# Fitting a minibinder to a Vint domain-containing protein

A lysine on one loop of the target, a Vint domain-containing protein, meets its binder in two ways: binder side chains lie against it, and its backbone hydrogen-bonds to the binder's own.

Target: MTVFYNAAGGCFYGECTVCLMNATTKLVKDVQPGDRVAPYGGMVRFVVKTKCPNRKAKMVIVENNLIITAWHPIRLSLQWIMPCSLVSSIHEVSCDYVYNFVLDQGHTILVNDVECVTLGQGVQEDVVRHSYYGSQRVVKDLERLDGEQNNGGIIEVSQGALVRSKKTGLVKGLQVQEILVQ

Starting 70-residue minibinder: MIFEYYEGFDYLKLIEDDNGEITVESSAKVLSVEKIKIGDNDYIIVVTDKIILIIKYYDDDTFRPYVFPR

This is the structural model for those sequences.
């Protein structure tokens, strides 16, 4: 069952590096909407910042010291792989936010020189496929949130934003974050 | 209802069946499982030695999960 992993849909540690199309680099946390990223020249439409509970995130360290969530698909030797299958341990890192992106095309990004998926990627292989995070559904919700937050394509979310169907358990969408008890 | 949570190698699977019975399977030690009502919302609260999971139900047949590390 591949549809229930991680509330945030996979995320990067902010201090990792992104390779831009012009062969320069930025830290993940410094990527802006409008940047064009390797390997396929996708332009960043949205930067999605997910607030970390207790200012900590559990991540894994894989190829080239990439620090990433355990269920964020990466591509090694032309095969899509979950990072958790490559490691025996999880690390707790201090961070206020973890990051992901929406691109206008290409749908992958090099982070620490490792090819990783982005949100809305549309890849149909079982390892990568996700009915919400891998589809246009998440992109449409992020377009709406971008309009609501009006921060130039930089979108902040927290764990109260994910809504799931009681019947299926599957993610239905991202909505306005609510406090736990009102 | 079914909710699965994975964080690396830690997992928790929560099921509430049609009779309202709750089953929790977890790699962590489950310390308590409670159903409560606060205001207009029903909640399931699961405490393990690793996390606190709170499921908040809504009247449109949806829920939102909240996970807090311990």
């Amino acid at each position: 069952m591949t549809v229930f992993y991680n509330a945030a849909g996979g995320c990067f540690y902010g201090e990792c590096t992104v390779c831009l199309m012009n062969a320069t680099t930025k830290l993940v946390k410094d990527v802006q909407p409008g940047d064009r990223v390797a390997p396929y020249g996708g332009m960043v439409r949205f930067v999605v910042k997910t607030k970390c509970p207790n200012r900590k995130a559990k991540m894994v360290i894989v190829e080239n010291n990439l620090i990433i969530t355990a269920w964020h698909p990466i591509r090694l030797s032309l095969q899509w792989i979950m990072p958790c299958s490559l490691v025996s341990s999880i690390h707790e890192v201090s961070c206020d936010y973890v990051y992901n992106f929406v691109l206008d095309q290409g749908h992958t990004i090099l982070v620490n020189d490792v090819e990783c998926v982005t949100l809305g990627q549309g890849v149909q292989e079982d390892v990568v496929r996700h009915s919400y995070y891998g589809s246009q559904r998440v992109v449409k919700d992020l377009e709406r949130l971008d309009g609501e937050q009006n921060n130039g394509g930089i979108i902040e979310v927290s764990q109260g934003a994910l809504v799931r169907s009681k019947k299926t358990g599957l993610v239905k969408g991202l909505q306005v974050q609510e406090i736990l008890v009102q | 209802m079914i909710f699965e949570y994975y964080e690396g190698f830690d997992y928790l699977k929560l099921i509430e069946d049609d009779n309202g019975e709750i089953t929790v399977e977890s790699s962590a030690k489950v310390l308590s499982v409670e159903k409560i009502k606060i205001g207009d919302n029903d909640y399931i609260i699961v405490v393990t030695d690793k996390i606190i999971l709170i499921i908040k139900y809504y009247d449109d047949d949806t829920f939102r999960p909240y996970v807090f590390p311990r």

That lysine is target K166. Nearby, binder strand 7 runs along target Q159 to R164, while the loop after binder strand 1 reaches target K58 and I90. All structures and outcomes here are computed, not measured. Each mutant carries binder edits made to the incumbent, the best design so far, and is compared with it.

## 1. G8R and D61Q

Both edits fall in binder loops. G8 grazes target A70, W71 and I90, and D61 shares a backbone hydrogen bond with target K166. The pair is predicted to destabilize the complex severely. The mutant cannot be placed reliably, so contacts offer no explanation, and the starting design stays.

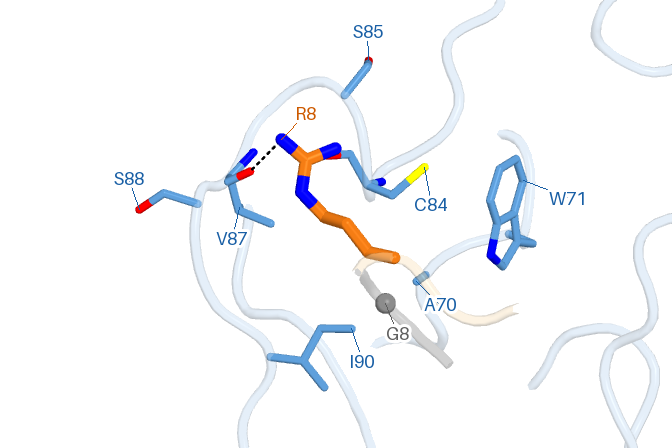
G8R near target W71, V87 and I90, with the old side chain gray, the new one orange and target residues blue. Here and below, any dashes link polar atoms that lie close in one sampled model; a bond that most other predictions lack is treated as absent in the text.

## 2. P65A

Binder P65, in strand 7, rests against target R164. Alanine here is expected to enhance affinity, making this mutant the incumbent. A65 only brushes target Q159 and R164, but binder I2, D59 and D60 gain backbone hydrogen bonds to target K166. Proline restricts the backbone and lacks an amide hydrogen, so removing it may let the strand settle better.

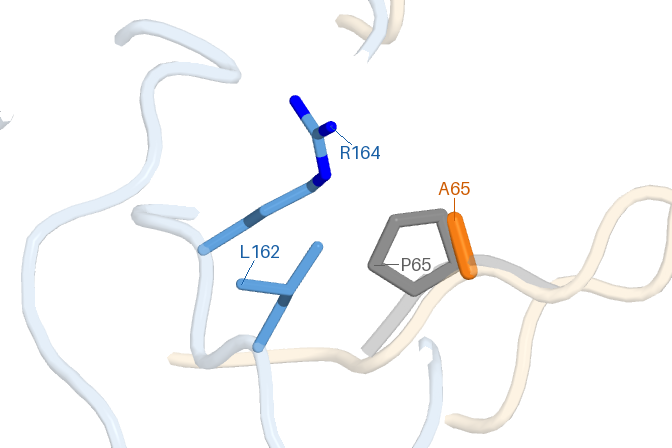
P65A beside target L162 and R164.

## 3. E7D and F9L

In the binder loop, E7 leans on target K58, and F9 covers target V87 through I90. Together the edits are predicted to stabilize the complex, and both carry forward. D7 forms a salt bridge with target K58, while L9 contacts that lysine and target I90. Smaller side chains may fit around the lysine better, though neither edit can be credited alone.

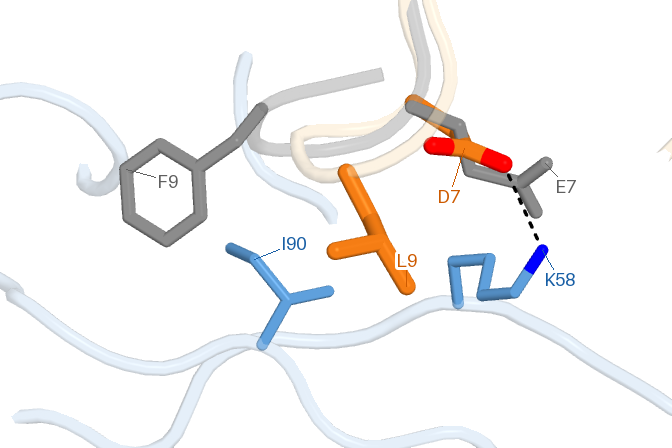
E7D and F9L by target K58 and I90, with the old binder overlaid on the new pose.

## 4. Y6I and P69L

Binder Y6, in strand 1, touches target V3 and W71. P69, in strand 7, meets target P53 and N54. This mutant is expected to reduce affinity sharply. I6 loses target W71, L69 keeps only a backbone hydrogen bond to target N54, and binder L9 leaves its partners. Lost packing at either site could be responsible.

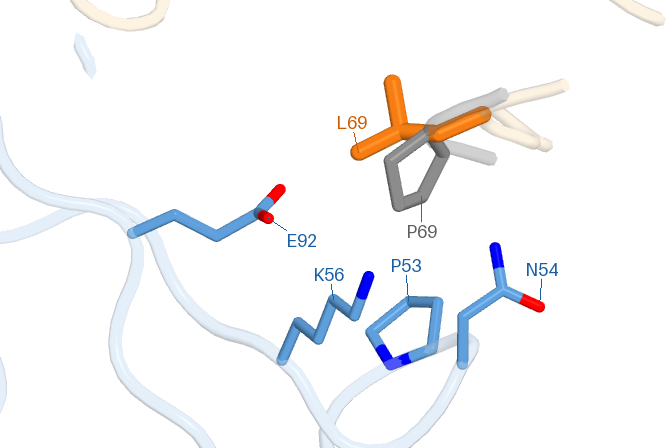
P69L among target P53, N54, K56 and E92.

## 5. F3H and Y43H

Binder F3, in strand 1, lies against target R164, whereas Y43, in strand 5, hardly reaches target V181. The two histidines are predicted to destabilize the complex greatly. H3 shifts to target K166, H43 has no lasting contact, and binder D10 loses its salt bridge to target K58. A more polar ring may cover the arginine poorly, but the edits are not separated here.

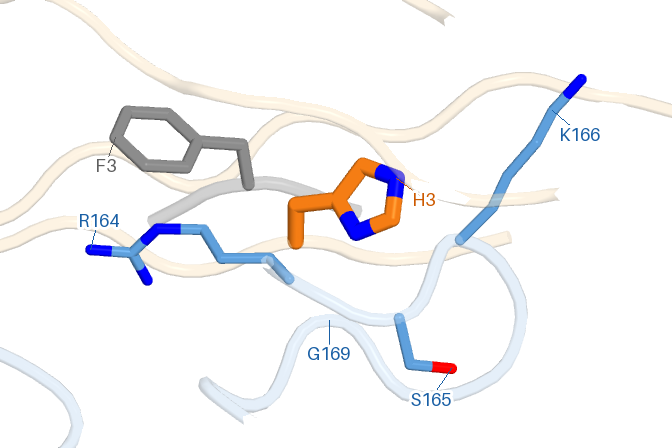
F3H near target R164, S165, K166 and G169.

## 6. Y57Q and D61Y

Binder Y57, in strand 6, flanks target K166, whose backbone bonds to binder D61. A large reduction in affinity is expected from these edits. No trustworthy arrangement of the complex emerges. This is true of both mutants that replace D61, which suggests its loop is sensitive, although each carries another edit.

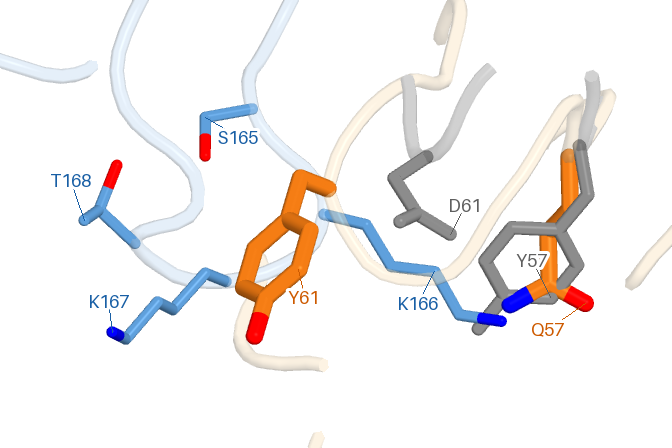
Y57Q and D61Y near target S165 through T168, with the mutant overlaid on the earlier design's pose.

## 7. I15E and A65I

Binder I15, in strand 2, has no persistent target contact, and A65 skims target Q159 and R164. The combination is predicted to destabilize the complex. E15 stays off the interface, while I65 regains packing against target R164. Added contact evidently guarantees nothing: the branched side chain may crowd the strand, or glutamate may disturb the binder's fold.

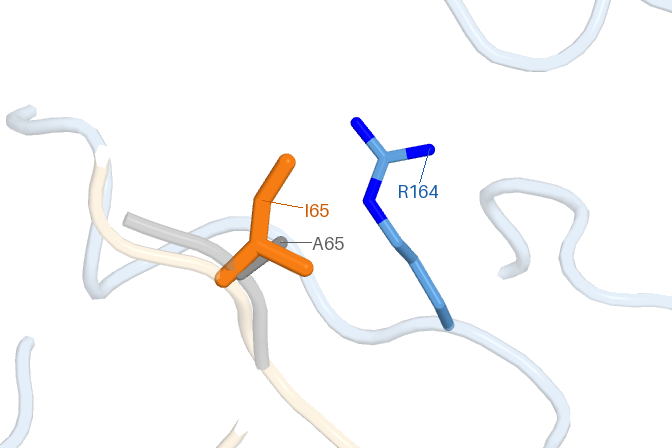
A65I beside target R164.

## 8. Y43W and A65S

Both binder residues make only glancing contacts, Y43 with target V181 and A65 with target Q159 and R164. Affinity is expected to stay about the same, so the incumbent remains. S65 hydrogen-bonds to target R164, and W43 reaches target L180 as binder I54 loses it. Gains and losses may cancel.

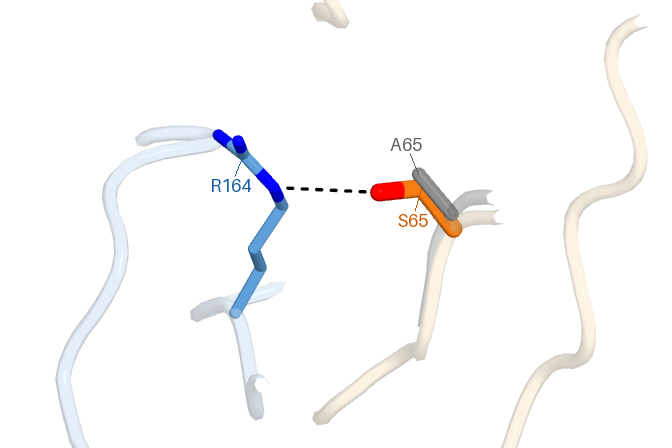
A65S beside target R164.

## 9. Y57F

This edit removes the hydroxyl from binder Y57, which lies along target K166. It is expected to reduce affinity. F57 still touches the lysine, so local contacts do not explain the result. Farther away, binder L9 leaves target K58 and binder P69 loses its bond to target N54, hinting at a shift in docking.

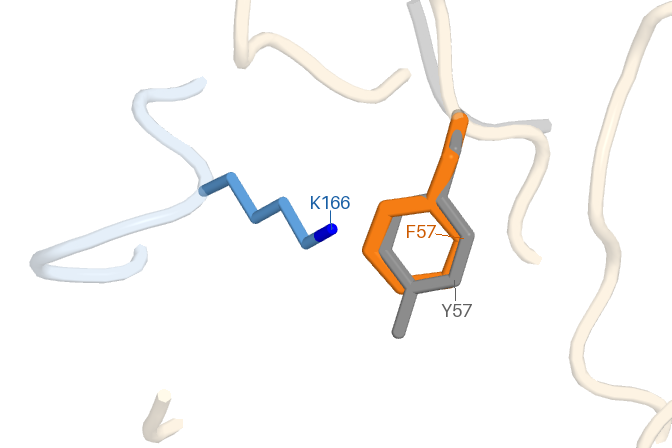
Y57F beside target K166.

## 10. Y57F and A65G

The same edit beside target K166 now accompanies removal of the methyl group of binder A65, near target Q159 and R164. The mutant is predicted to destabilize the complex. F57 keeps its contact, and G65 just grazes target Q159. Since Y57F alone is unfavorable, glycine's own effect is unclear.

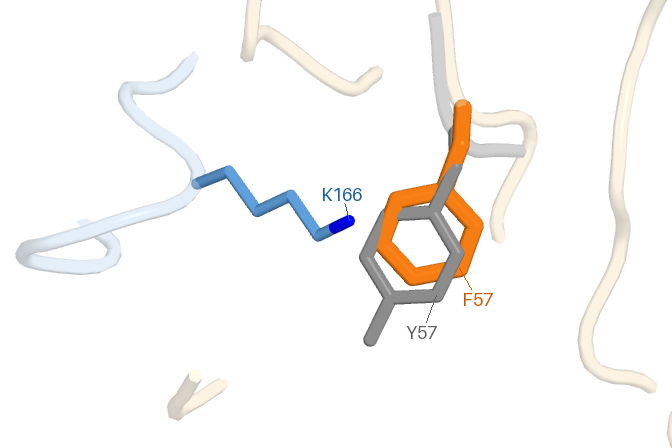
Y57F against target K166.

## 11. Y58F and P69L

Binder Y58, in strand 6, hydrogen-bonds to target E178, and P69 sits against target P53 and N54. Predicted stability is essentially unchanged, and neither edit is kept. F58 lets go of the target, L69 moves to target K58, and binder R64 gains a hydrogen bond to target Q175. Tolerance of P69L here points toward Y6I as the likelier problem in mutant 4.

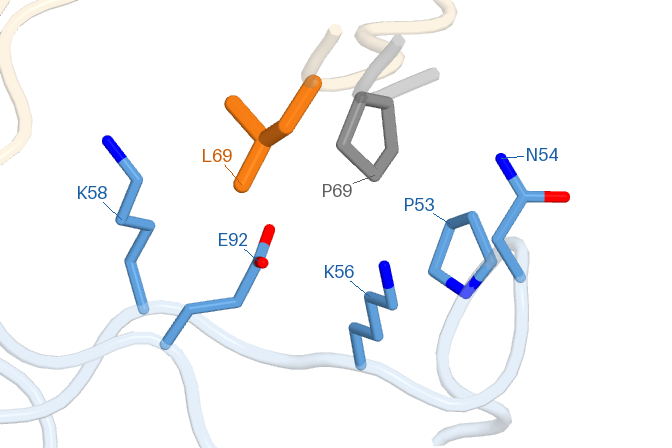
P69L among target P53, N54, K56, K58 and E92.

## 12. F3H and L9W

Binder F3 covers target R164, while L9 nestles against target K58 and I90. These edits are expected to reduce affinity markedly. W9 spreads over target C84 and V87 through I90, binder Y6 loses target W71, and H3 again trades target R164 for K166. The repetition casts suspicion on F3H, though tryptophan's bulk may contribute.

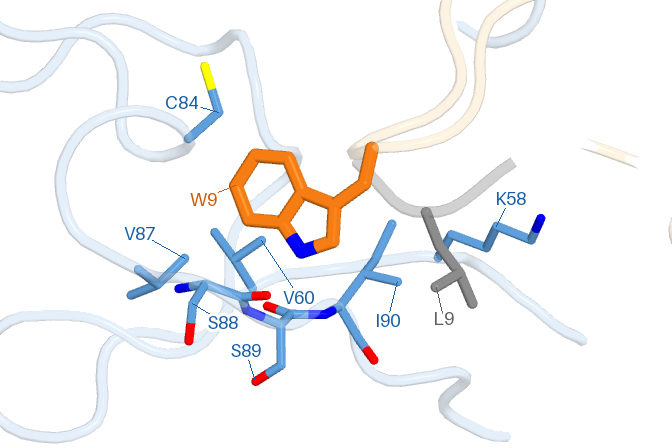
L9W near target K58, C84 and V87 through I90.

## 13. Y57L and F68Y

Binder Y57 borders target K166, and F68, in strand 7, contacts target P53 and L180. This mutant is predicted to stabilize the complex and becomes the incumbent. L57 stays on target K166, which gains hydrogen bonds from the backbones of binder I2 and Y58. Y68 only skims target P53, N54 and Q159. Leucine may let the lysine's loop approach more closely than either aromatic ring does.

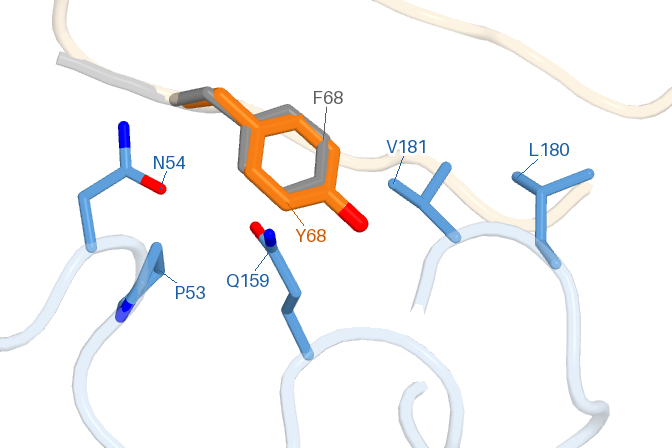
F68Y among target P53, N54, Q159, L180 and V181.

## 14. Y6M

Binder Y6 rests on target W71. Swapping in methionine is expected to reduce affinity. M6 still reaches the tryptophan, but target K58 loses its salt bridge with binder D7 and its packing with binder L9. Isoleucine here also came with lost L9 contacts, so the tyrosine ring may help position the adjoining loop.

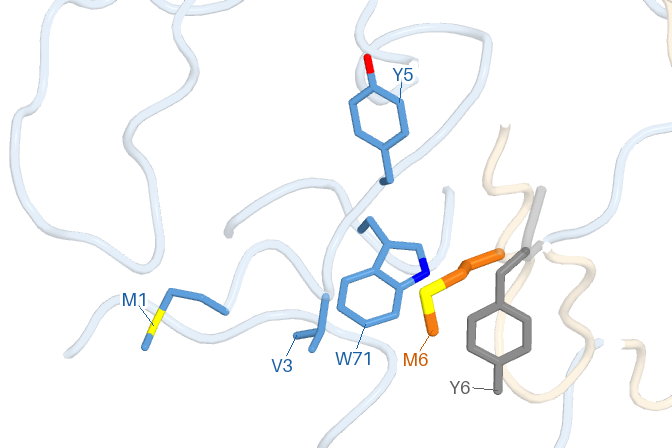
Y6M near target M1, V3, Y5 and W71.

## 15. I15E and Y68F

Binder I15 is off the interface, and Y68 lightly touches target P53, N54 and Q159. Little change in stability is predicted, and the incumbent stands. E15 finds no steady partner, while F68 regains target L180. Unless these edits offset each other, Y57L probably drives the gain in mutant 13, and A65I the loss in mutant 7.

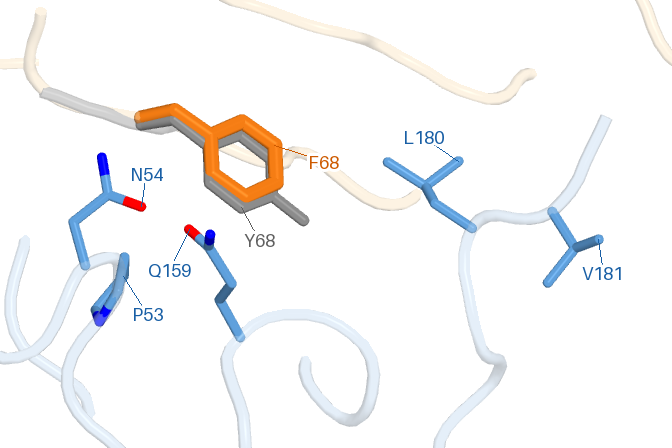
Y68F among target P53, N54, Q159, L180 and V181.

## 16. F3Y and Y66S

Binder F3 contacts target R164, and Y66, in strand 7, spans target Q159, G160 and L180. The edits are predicted to destabilize the complex. Y3 holds on to the arginine, but S66 reaches only target Q159. Losing the broad ring at position 66 is a plausible cause, though it is not isolated.

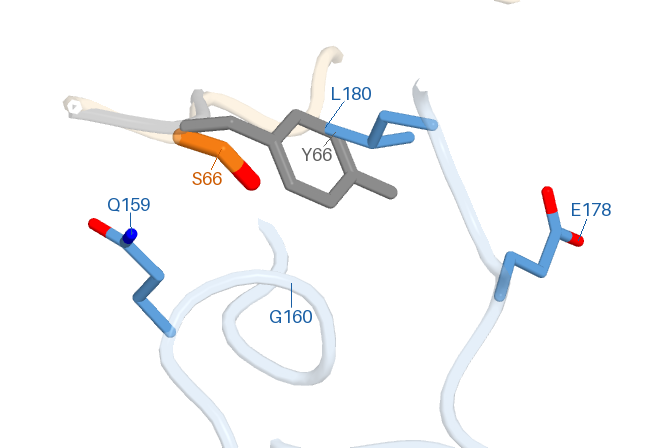
Y66S near target Q159, G160, E178 and L180.

## 17. D7N and Y43H

Binder D7 forms a salt bridge with target K58, and Y43 grazes target L180. Affinity is expected to hold roughly steady, and the edits are not adopted. H43 remains peripheral and N7 gives up the salt bridge, while the backbone of binder Y6 gains a hydrogen bond to target W71 that may compensate. Tolerance of Y43H further implicates F3H in mutant 5.

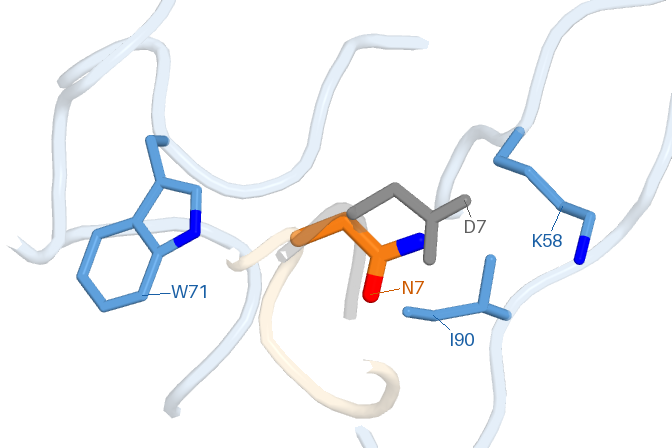
D7N near target K58, W71 and I90.

## 18. I2M

Binder I2, in strand 1, bonds backbone to backbone with target K166. Methionine is predicted to leave stability much as it is, so isoleucine stays. M2 preserves the bond and adds contact with target T168, suggesting that the backbone matters more here than the side chain.

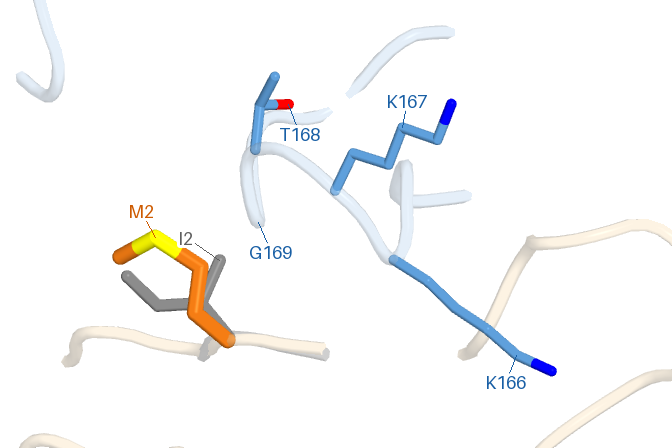
I2M beside target K166 through G169.

## What this target wants from a binder

The best design overall is mutant 13, which carries E7D, F9L, Y57L, P65A and F68Y. Its interface is modelled with confidence, and together these edits are expected to enhance affinity greatly over the start.

Final sequence: MIFEYYDGLDYLKLIEDDNGEITVESSAKVLSVEKIKIGDNDYIIVVTDKIILIIKLYDDDTFRAYVYPR

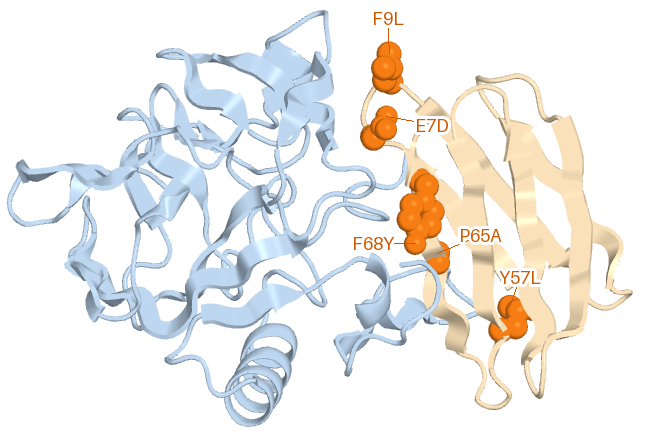
The final complex, with the target pale blue, the binder pale orange and side chains that differ from the start as orange spheres.

The predictions favor backbone hydrogen bonds to target K166 from binder I2, Y58 and D61, and to target R164 from binder F63. Around them, they favor leucine over an aromatic ring at binder position 57, and a small residue at 65, alanine or perhaps serine.

They also favor keeping three binder rings: F3 on target R164, Y6 on target W71, and Y66 across target Q159, G160 and L180. Only Y6 is tested alone. Binder D7 and L9 together suit the patch around target K58 and I90, although the salt bridge appears replaceable. Binder positions 2, 43 and 68 look more forgiving.

The clearest binder choices to avoid are proline at 65, phenylalanine at 57 and methionine at 6. On the weaker evidence of paired edits, the predictions also disfavor histidine at 3, isoleucine at 6 or 65, serine at 66 and replacing D61.